The target is a RidA family protein from Streptosporangiaceae: MPEGRISSGGPWEDRYGYARAVVAGPHVLVSGCTATVGGEVQHVGDAYRQTLTAFSIALDAVEKAGTTRADVVRTRMFVVNADDFDAVGKAHGEIFGDVRPACTSVQIAGLVDRRMLVEVEVEAYRAASGGGG

The starting antibody Fv, numbered sequentially along its heavy (H:) and light (L:) chains, with unprefixed residues belonging to the target: VH: EVQLQESGAELMKPGASVKISCKATGYTFTSSTMEWIKQRPGHSLEWIGEINLKSGVIYYNEKVKGKVTFTADASSNTAYMQLSSLTSEDSAVYYCARNYYSDFYWGQGTTLTVSS VL: DIELTQSPATLSVTPGDSVSLSCRASQSVFRFLHWYQQKSHESPRLLIKYASTRVSGIPSRFSGSGSGTDFTLSINSVETEDFGVYFCQQSFVFPLTFGGGTKLDIK

The two are predicted to dock like this:
């Protein structure tokens, strides 16, 4: 694996050639996360809890990259059902309300498993002093 | 104010079935998940499962599959848990709890006693 | 299933003492760990959600800390109304699971 890559040990990383996160200079780029734990989609039918779980998985990668939740500057949420935007937004606000990242939330046609209601992406920036930024 | 009123205490014989009710007031019934929790005397809390009233998804703890059935009646704002084939191991207090974005609001509990 | 192990099982203290209650998860639950109080013949009462967030109306003498697998509930200056059983609960994955409880008794 190239330097600056963080693995979560999932089978899809090797199969499809991606890492959980990539450190690129000051940027920490986290691949899309769903509420999948041990190969099982969690909280089926509950977009709020799926969003909380997915972001926790993403933030674990942020921590492994040497950054924290406070360093997150960008979030994206890909939401399957338009009726779930408020639930997803509530979960995001509970996680990041004091961080205030740049945020995008959009409806999509679907995800790889019909039980997945949301996928999230996170970017962090590794400069407390604003070095590259 | 969220209120969950459970049905009263039940004294049952082994092999019977019982249906415990949980009537909800003070919130939109179909906007939340209803949790069901068991507590045997001297034991910890055991999660039985949940019914998501918005999505219709039901989860049962694997330990209670085949014993428990959740239903709900939105017109009366009432959730139900049916326990079948009762044994003395089913003697416990049973709680319903509204799960609103991880905030649990508990009913008063229903005491079930199963004795021969 | 994620097992939650609470210690000690029983803790005897005098009002005014400060105490710490431990909850250890068999695998990481991140911050999806919650603390409940149950007094005799009452329903459980949520005290702390997401490891450290005190629920509205809970006295400031209660605080929570930890993440991953190791969590602590602290009670500064225990009051007589605090005696009862304390449970931790994880909500990271199904089935939702509770710890075995710590009984807080008057000495």
């Amino acid at each position: 694996m190239p330097e600056g890559r963080i693995s979560s040990g999932g089978p899809w990383e090797d199969r499809y050639g991606y890492a959980r996160a990539v450190v690129a200079g000051p940027h920490v780029l986290v691949s899309g996360c769903t509420a999948t734990v041990g190969g099982e989609v969690q909280h089926v039918g509950d977009a709020y809890r799926q969003t909380l779980t997915a972001f926790s998985i993403a933030l674990d990668a942020v921590e492994k990259a040497g950054t924290t939740r406070a360093d997150v500057v960008r979030t994206r949420m890909f939401v399957v059902n338009a009726d779930d935007f408020d639930a997803v937004g509530k979960a995001h606000g509970e996680i990041f309300g004091d961080v205030r990242p740049a945020c995008t939330s959009v409806q999509i046609a679907g995800l790889v498993d019909r039980r997945m209601l949301v996928e999230v992406e996170v970017e962090a920036y590794r400069a407390a002093s604003g070095g590259g930024g | 104010e969220v209120q969950l009123q459970e049905s009263g205490a039940e004294l049952m014989k082994p092999g019977a079935s019982v249906k415990i009710s949980c009537k909800a007031t003070g919130y939109t019934f179909t906007s939340s998940t209803m949790e069901w929790i068991k507590q045997r005397p001297g034991h910890s809390l055991e999660w039985i499962g949940e019914i998501n009233l918005k999505s219709g998804v039901i989860y049962y703890n694997e330990k209670v599959k085949g014993k428990v059935t959740f239903t709900a009646d939105a017109s009366s704002n009432t959730a139900y848990m049916q326990l079948s084939s009762l044994t003395s191991e089913d003697s416990a207090v049973y709680y319903c709890a509204r799960n609103y974005y991880s905030d649990f609001y508990w009913g008063q509990g229903t005491t079930l006693t199963v004795s021969s | 299933d994620i097992e939650l192990t609470q210690s000690p099982a029983t803790l005897s203290v005098t009002p005014g003492d400060s105490v710490s209650l431990s909850c250890r998860a068999s695998q990481s639950v991140f911050r999806f760990l919650h603390w409940y109080q149950q007094k005799s013949h009452e329903s459980p009462r949520l005290l702390i959600k997401y490891a450290s967030t005190r629920v509205s109306g809970i006295p400031s003498r209660f605080s929570g800390s930890g993440s991953g697998t190791d969590f602590t509930l602290s009670i500064n200056s225990v009051e007589t109304e605090d005696f009862g059983v304390y449970f931790c609960q994880q909500s990271f994955v199904f089935p939702l699971t509770f710890g075995g409880g710590t009984k807080l008794d008057i000495k």

All structures and binding outcomes here are computed predictions, not measurements.

## Trial 1: H:K54N and L:F92S

Problem: H:K54 forms a salt bridge with D84, while L:F92 packs against V37 and hydrogen-bonds to H43 through its backbone. Can the H:K54N, L:F92S variant out-bind the starting design?

Solution: No, it is predicted to fall far short. No reliable pose emerges, so any explanation is tentative, but the pair removes both a charge and an aromatic ring.

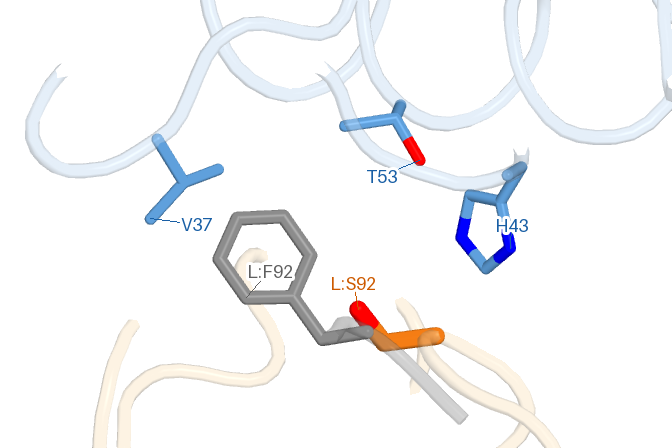
L:F92S beside V37, H43 and T53, with the old side chain gray, the new one orange and target residues blue. The close-ups each come from a single predicted structure, whose polar contacts are dashed; only those that persist from model to model count as bonds in the text.

## Trial 2: L:F32L and L:S91P

Problem: L:F32 rests on helix residues L52 and S56, and L:S91 grazes H43. Which direction does predicted binding move with L:F32L and L:S91P?

Solution: Downward. Leucine barely reaches the helix, proline makes little contact, and nearby L:V93 loses its packing. The smaller side chain or a stiffened loop could be responsible.

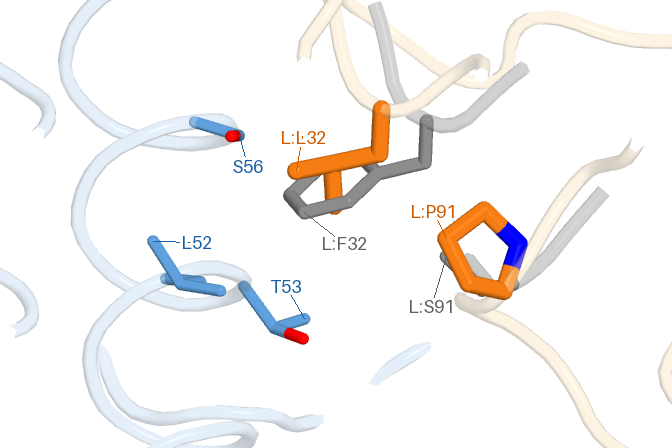
L:F32L and L:S91P with L52, T53 and S56.

## Trial 3: H:S55K and H:V57E

Problem: In CDR-H2, H:S55 lies against G45 and H:V57 against V44. What is the expected outcome of H:S55K with H:V57E?

Solution: Probably improved binding, and both enter the working design. The new side chains keep those contacts, and H:K55 takes over the D84 salt bridge from H:K54. Position 55 may reach that acid more comfortably, though either substitution could supply the gain.

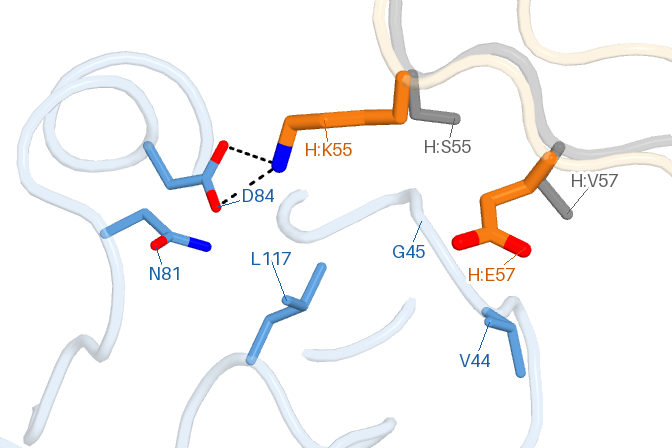
H:S55K and H:V57E with V44, G45 and D84.

## Trial 4: H:K54R and H:S102E

Problem: H:K54 now only brushes D83, and H:S102 grazes Y48. Should we expect H:K54R with H:S102E to leave binding intact, or change it?

Solution: Change it, for the worse, the prediction says. H:R54 pairs with D84 and H:E102 with R49, so the contacts don't explain the loss. Both target charges already have partners, which may limit the benefit.

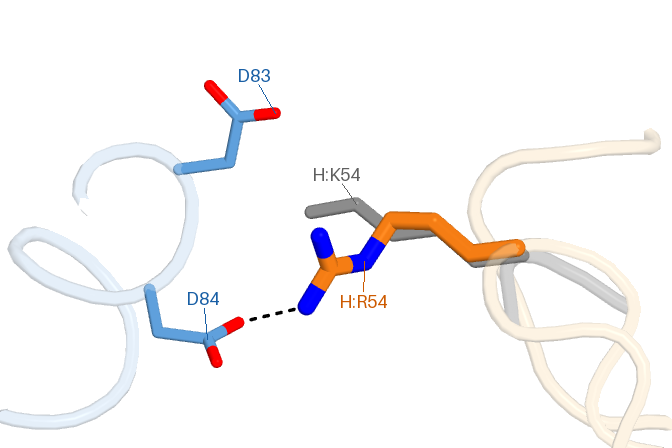
H:K54R with D83 and D84.

## Trial 5: H:K55S and L:F30L

Problem: H:K55 touches G45 and bridges to D84, while L:F30 lies across S56 and D60. Is the effect of H:K55S and L:F30L on predicted affinity positive, negative, or null?

Solution: Strongly negative. Leucine keeps both helix contacts and adds I57, but serine loses the salt bridge and hardly touches G45. That makes the lysine's removal the likelier cause.

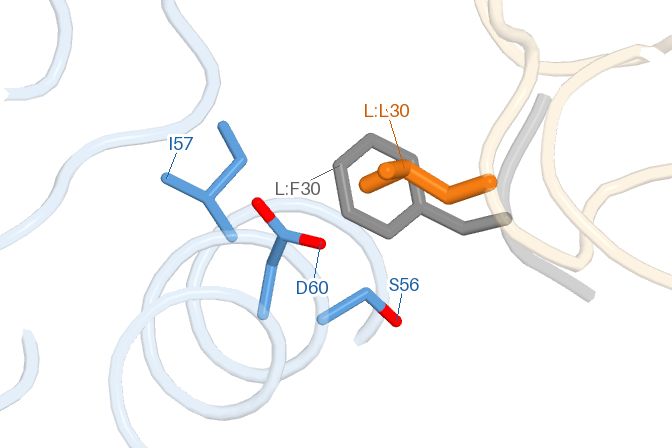
L:F30L with S56, I57 and D60.

## Trial 6: H:N99I and L:F30L

Problem: H:N99, in CDR-H3, just reaches R49, and L:F30 covers S56 and D60. Is H:N99I with L:F30L a gain-of-affinity pair?

Solution: No, it sharply reduces predicted affinity, and no dependable pose is found. A branched hydrophobic side chain may sit badly beside charged R49, but this trial cannot separate the two substitutions.

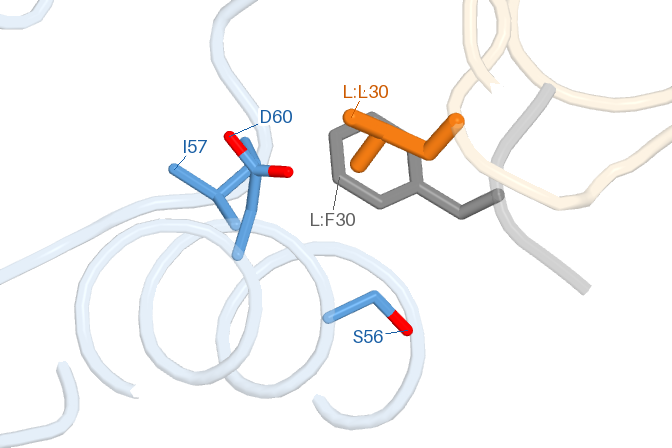
L:F30L alongside S56, I57 and D60.

## Trial 7: L:F94Q

Problem: L:F94, in CDR-L3, packs against H43, and its backbone hydrogen-bonds to Q42. Can the L:F94Q variant out-bind the working design?

Solution: Yes, it is predicted to, and the substitution stays. Glutamine preserves both contacts and adds a hydrogen bond to the backbone of H43. Its amide likely satisfies a polar group that a phenyl ring cannot.

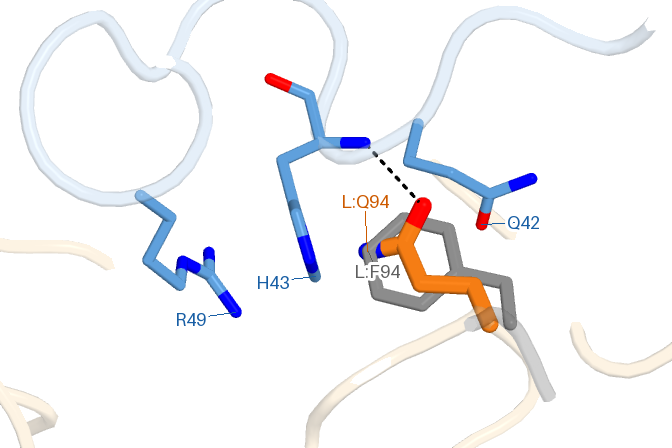
L:F94Q with Q42, H43 and R49.

## Trial 8: H:T33I and H:E50D

Problem: H:T33 lightly touches D46 and R49, and H:E50 forms a salt bridge with R49. Which direction does modelled binding move with H:T33I and H:E50D?

Solution: Steeply downward. Aspartate keeps the charge but, one carbon shorter, makes no lasting target contact. Isoleucine presses a nonpolar group against acidic D46. Either could be costly.

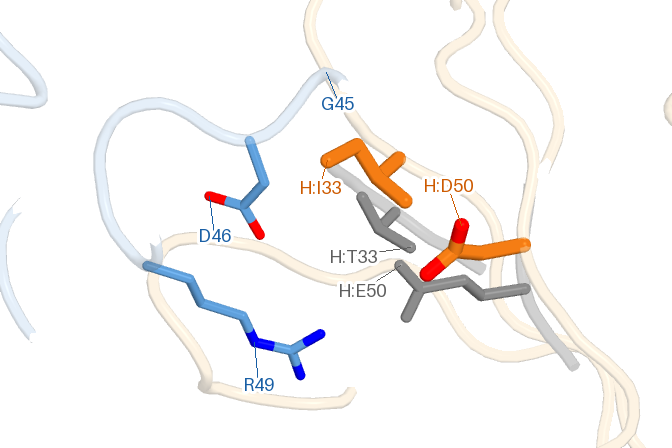
H:T33I and H:E50D with G45, D46 and R49.

## Trial 9: L:F30L

Problem: L:F30 still sits on S56 and D60. What is the expected outcome of L:F30L alone?

Solution: Probably unchanged binding, so the working design keeps phenylalanine. Leucine covers the same residues plus I57. This suggests that H:K55S and H:N99I drove the losses in trials 5 and 6.

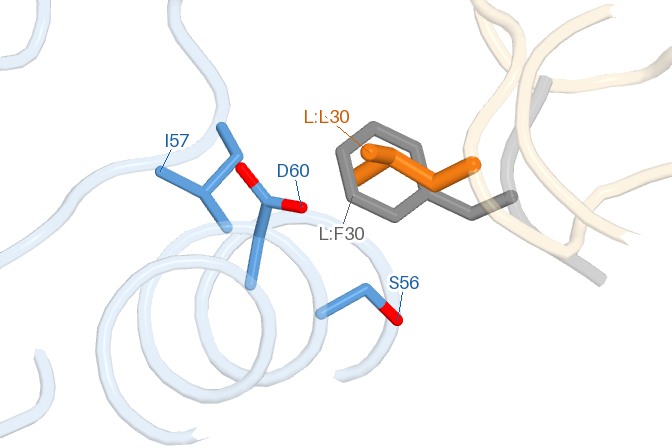
L:F30L next to S56, I57 and D60.

## Trial 10: H:N99R and L:L96E

Problem: H:N99 grazes R49, while L:L96 has no consistent target contact. Should we expect H:N99R with L:L96E to leave binding intact, or change it?

Solution: Change it, for the better, by the prediction, and both are carried forward. L:E96 joins H:E35 and H:E50 in forming salt bridges with R49. H:R99 packs against R49 despite their like charges. The surrounding acids plausibly offset that repulsion, though neither substitution is tested alone.

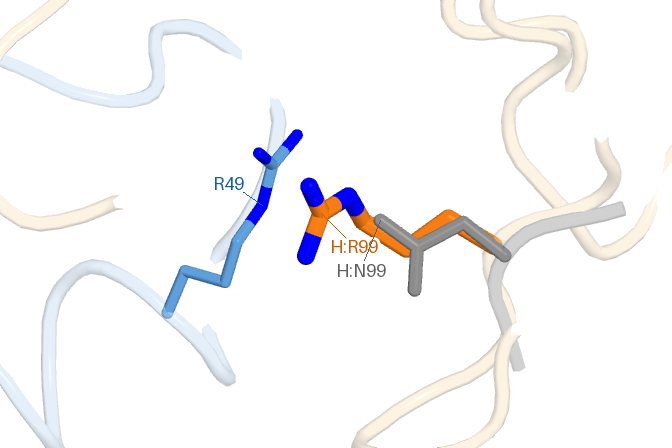
H:N99R with R49.

## Trial 11: L:F30A

Problem: The ring of L:F30 spans S56 and D60. Is the effect of L:F30A on computed affinity positive, negative, or null?

Solution: Null, and the working design stands. Alanine only brushes S56, so the ring's packing apparently contributes little.

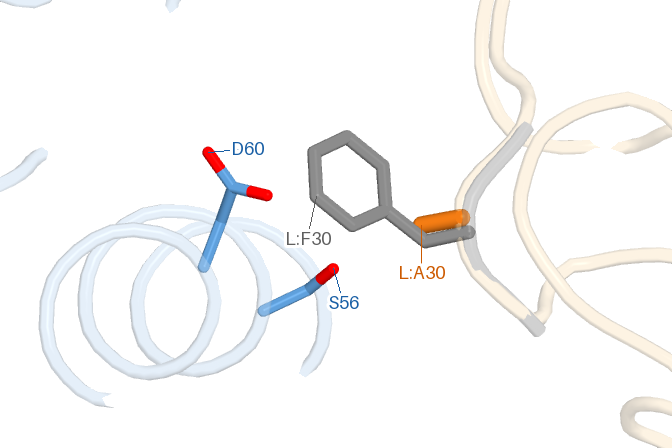
L:F30A with S56 and D60.

## Trial 12: H:R99Y and L:F92R

Problem: H:R99 lies against R49, while L:F92 packs on V37 and T53 and hydrogen-bonds to H43 through its backbone. Is H:R99Y with L:F92R a gain-of-affinity pair?

Solution: No, predicted affinity drops heavily. Tyrosine still touches R49, and L:R92 trades its old contacts for a hydrogen bond to S56 and a salt bridge with D60. These may not repay the lost packing, or the acids around R49 may miss the charge of H:R99.

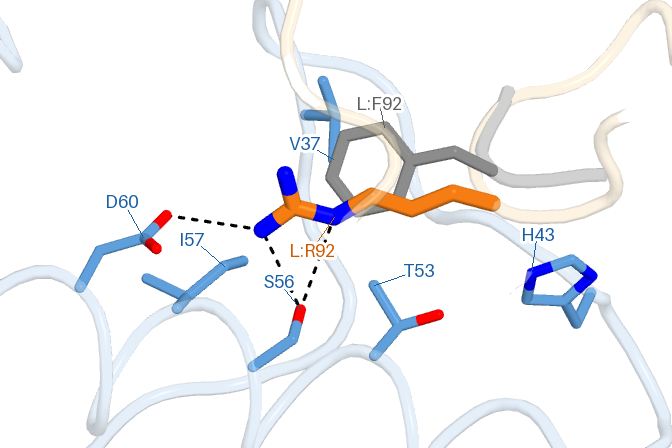
L:F92R with V37, H43, T53, S56 and D60.

## Trial 13: H:S102F and L:V93R

Problem: H:S102 skims Y48 and E94, and L:V93 rests on V37. Can the H:S102F, L:V93R variant out-bind the working design?

Solution: No, it falls well short in the prediction. Both positions keep their contacts, but H:Y101 loses its packing on A87, and L:Q94 its packing on H43. The larger side chains may disturb their neighbors.

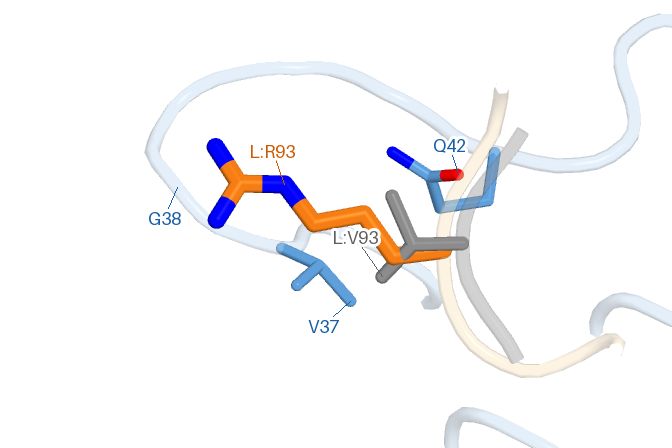
L:V93R with V37, G38 and Q42.

## Trial 14: H:K54H

Problem: H:K54 barely reaches D83 and D84. Which direction does predicted binding move with H:K54H?

Solution: Nowhere; it stays about flat, and lysine remains. Histidine makes no persistent contact, which probably matters little while H:K55 holds D84.

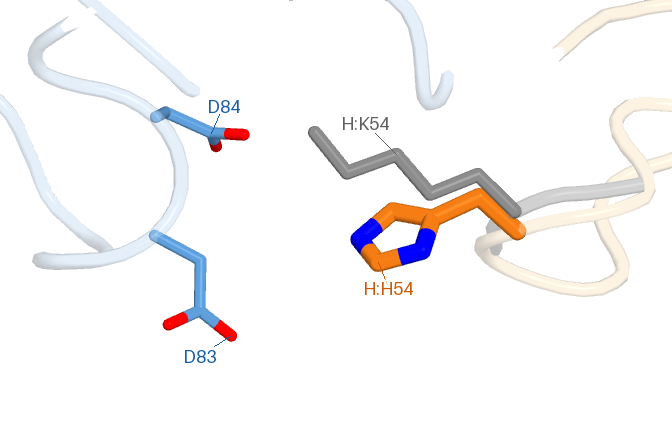
H:K54H with D83 and D84.

## What this target wants

The best design carries H:S55K, H:V57E, H:N99R, L:F94Q and L:L96E, and is predicted to bind far better than the start: VH: EVQLQESGAELMKPGASVKISCKATGYTFTSSTMEWIKQRPGHSLEWIGEINLKKGEIYYNEKVKGKVTFTADASSNTAYMQLSSLTSEDSAVYYCARRYYSDFYWGQGTTLTVSS VL: DIELTQSPATLSVTPGDSVSLSCRASQSVFRFLHWYQQKSHESPRLLIKYASTRVSGIPSRFSGSGSGTDFTLSINSVETEDFGVYFCQQSFVQPETFGGGTKLDIK

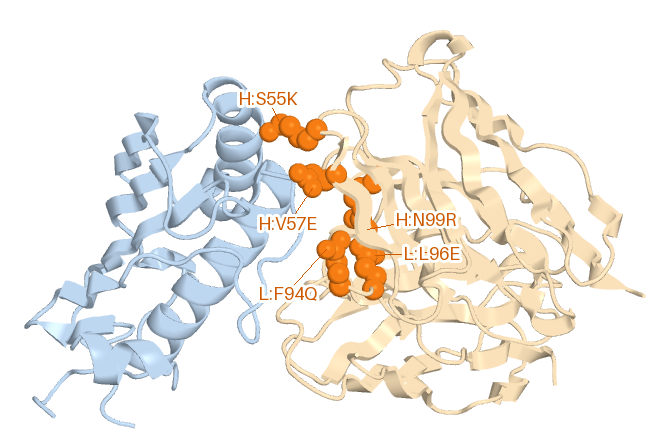
The final complex, with the target pale blue, the binder pale orange and the changed side chains as orange spheres.

The predictions favor surrounding R49 with glutamates at H:35, H:50 and L:96, accompanied by arginine at H:99. They also favor lysine at H:55 for D84, alongside glutamate at H:57, and glutamine at L:94 to hydrogen-bond with the target's loop at H43. Aromatics supply much of the modelled packing: H:Y101 on Y48, A87 and K90, L:F32 on L52, T53 and S56, and L:F92 on V37 and T53. L:30 tolerates smaller side chains, and H:54 accepts histidine with H:K55 present.

Although the evidence comes from paired substitutions, the predictions argue against shortening H:E50 or H:K55, putting isoleucine or tyrosine at H:99, replacing L:F32 or L:F92, and enlarging H:S102 or L:V93. An extra salt bridge does not by itself guarantee better predicted binding.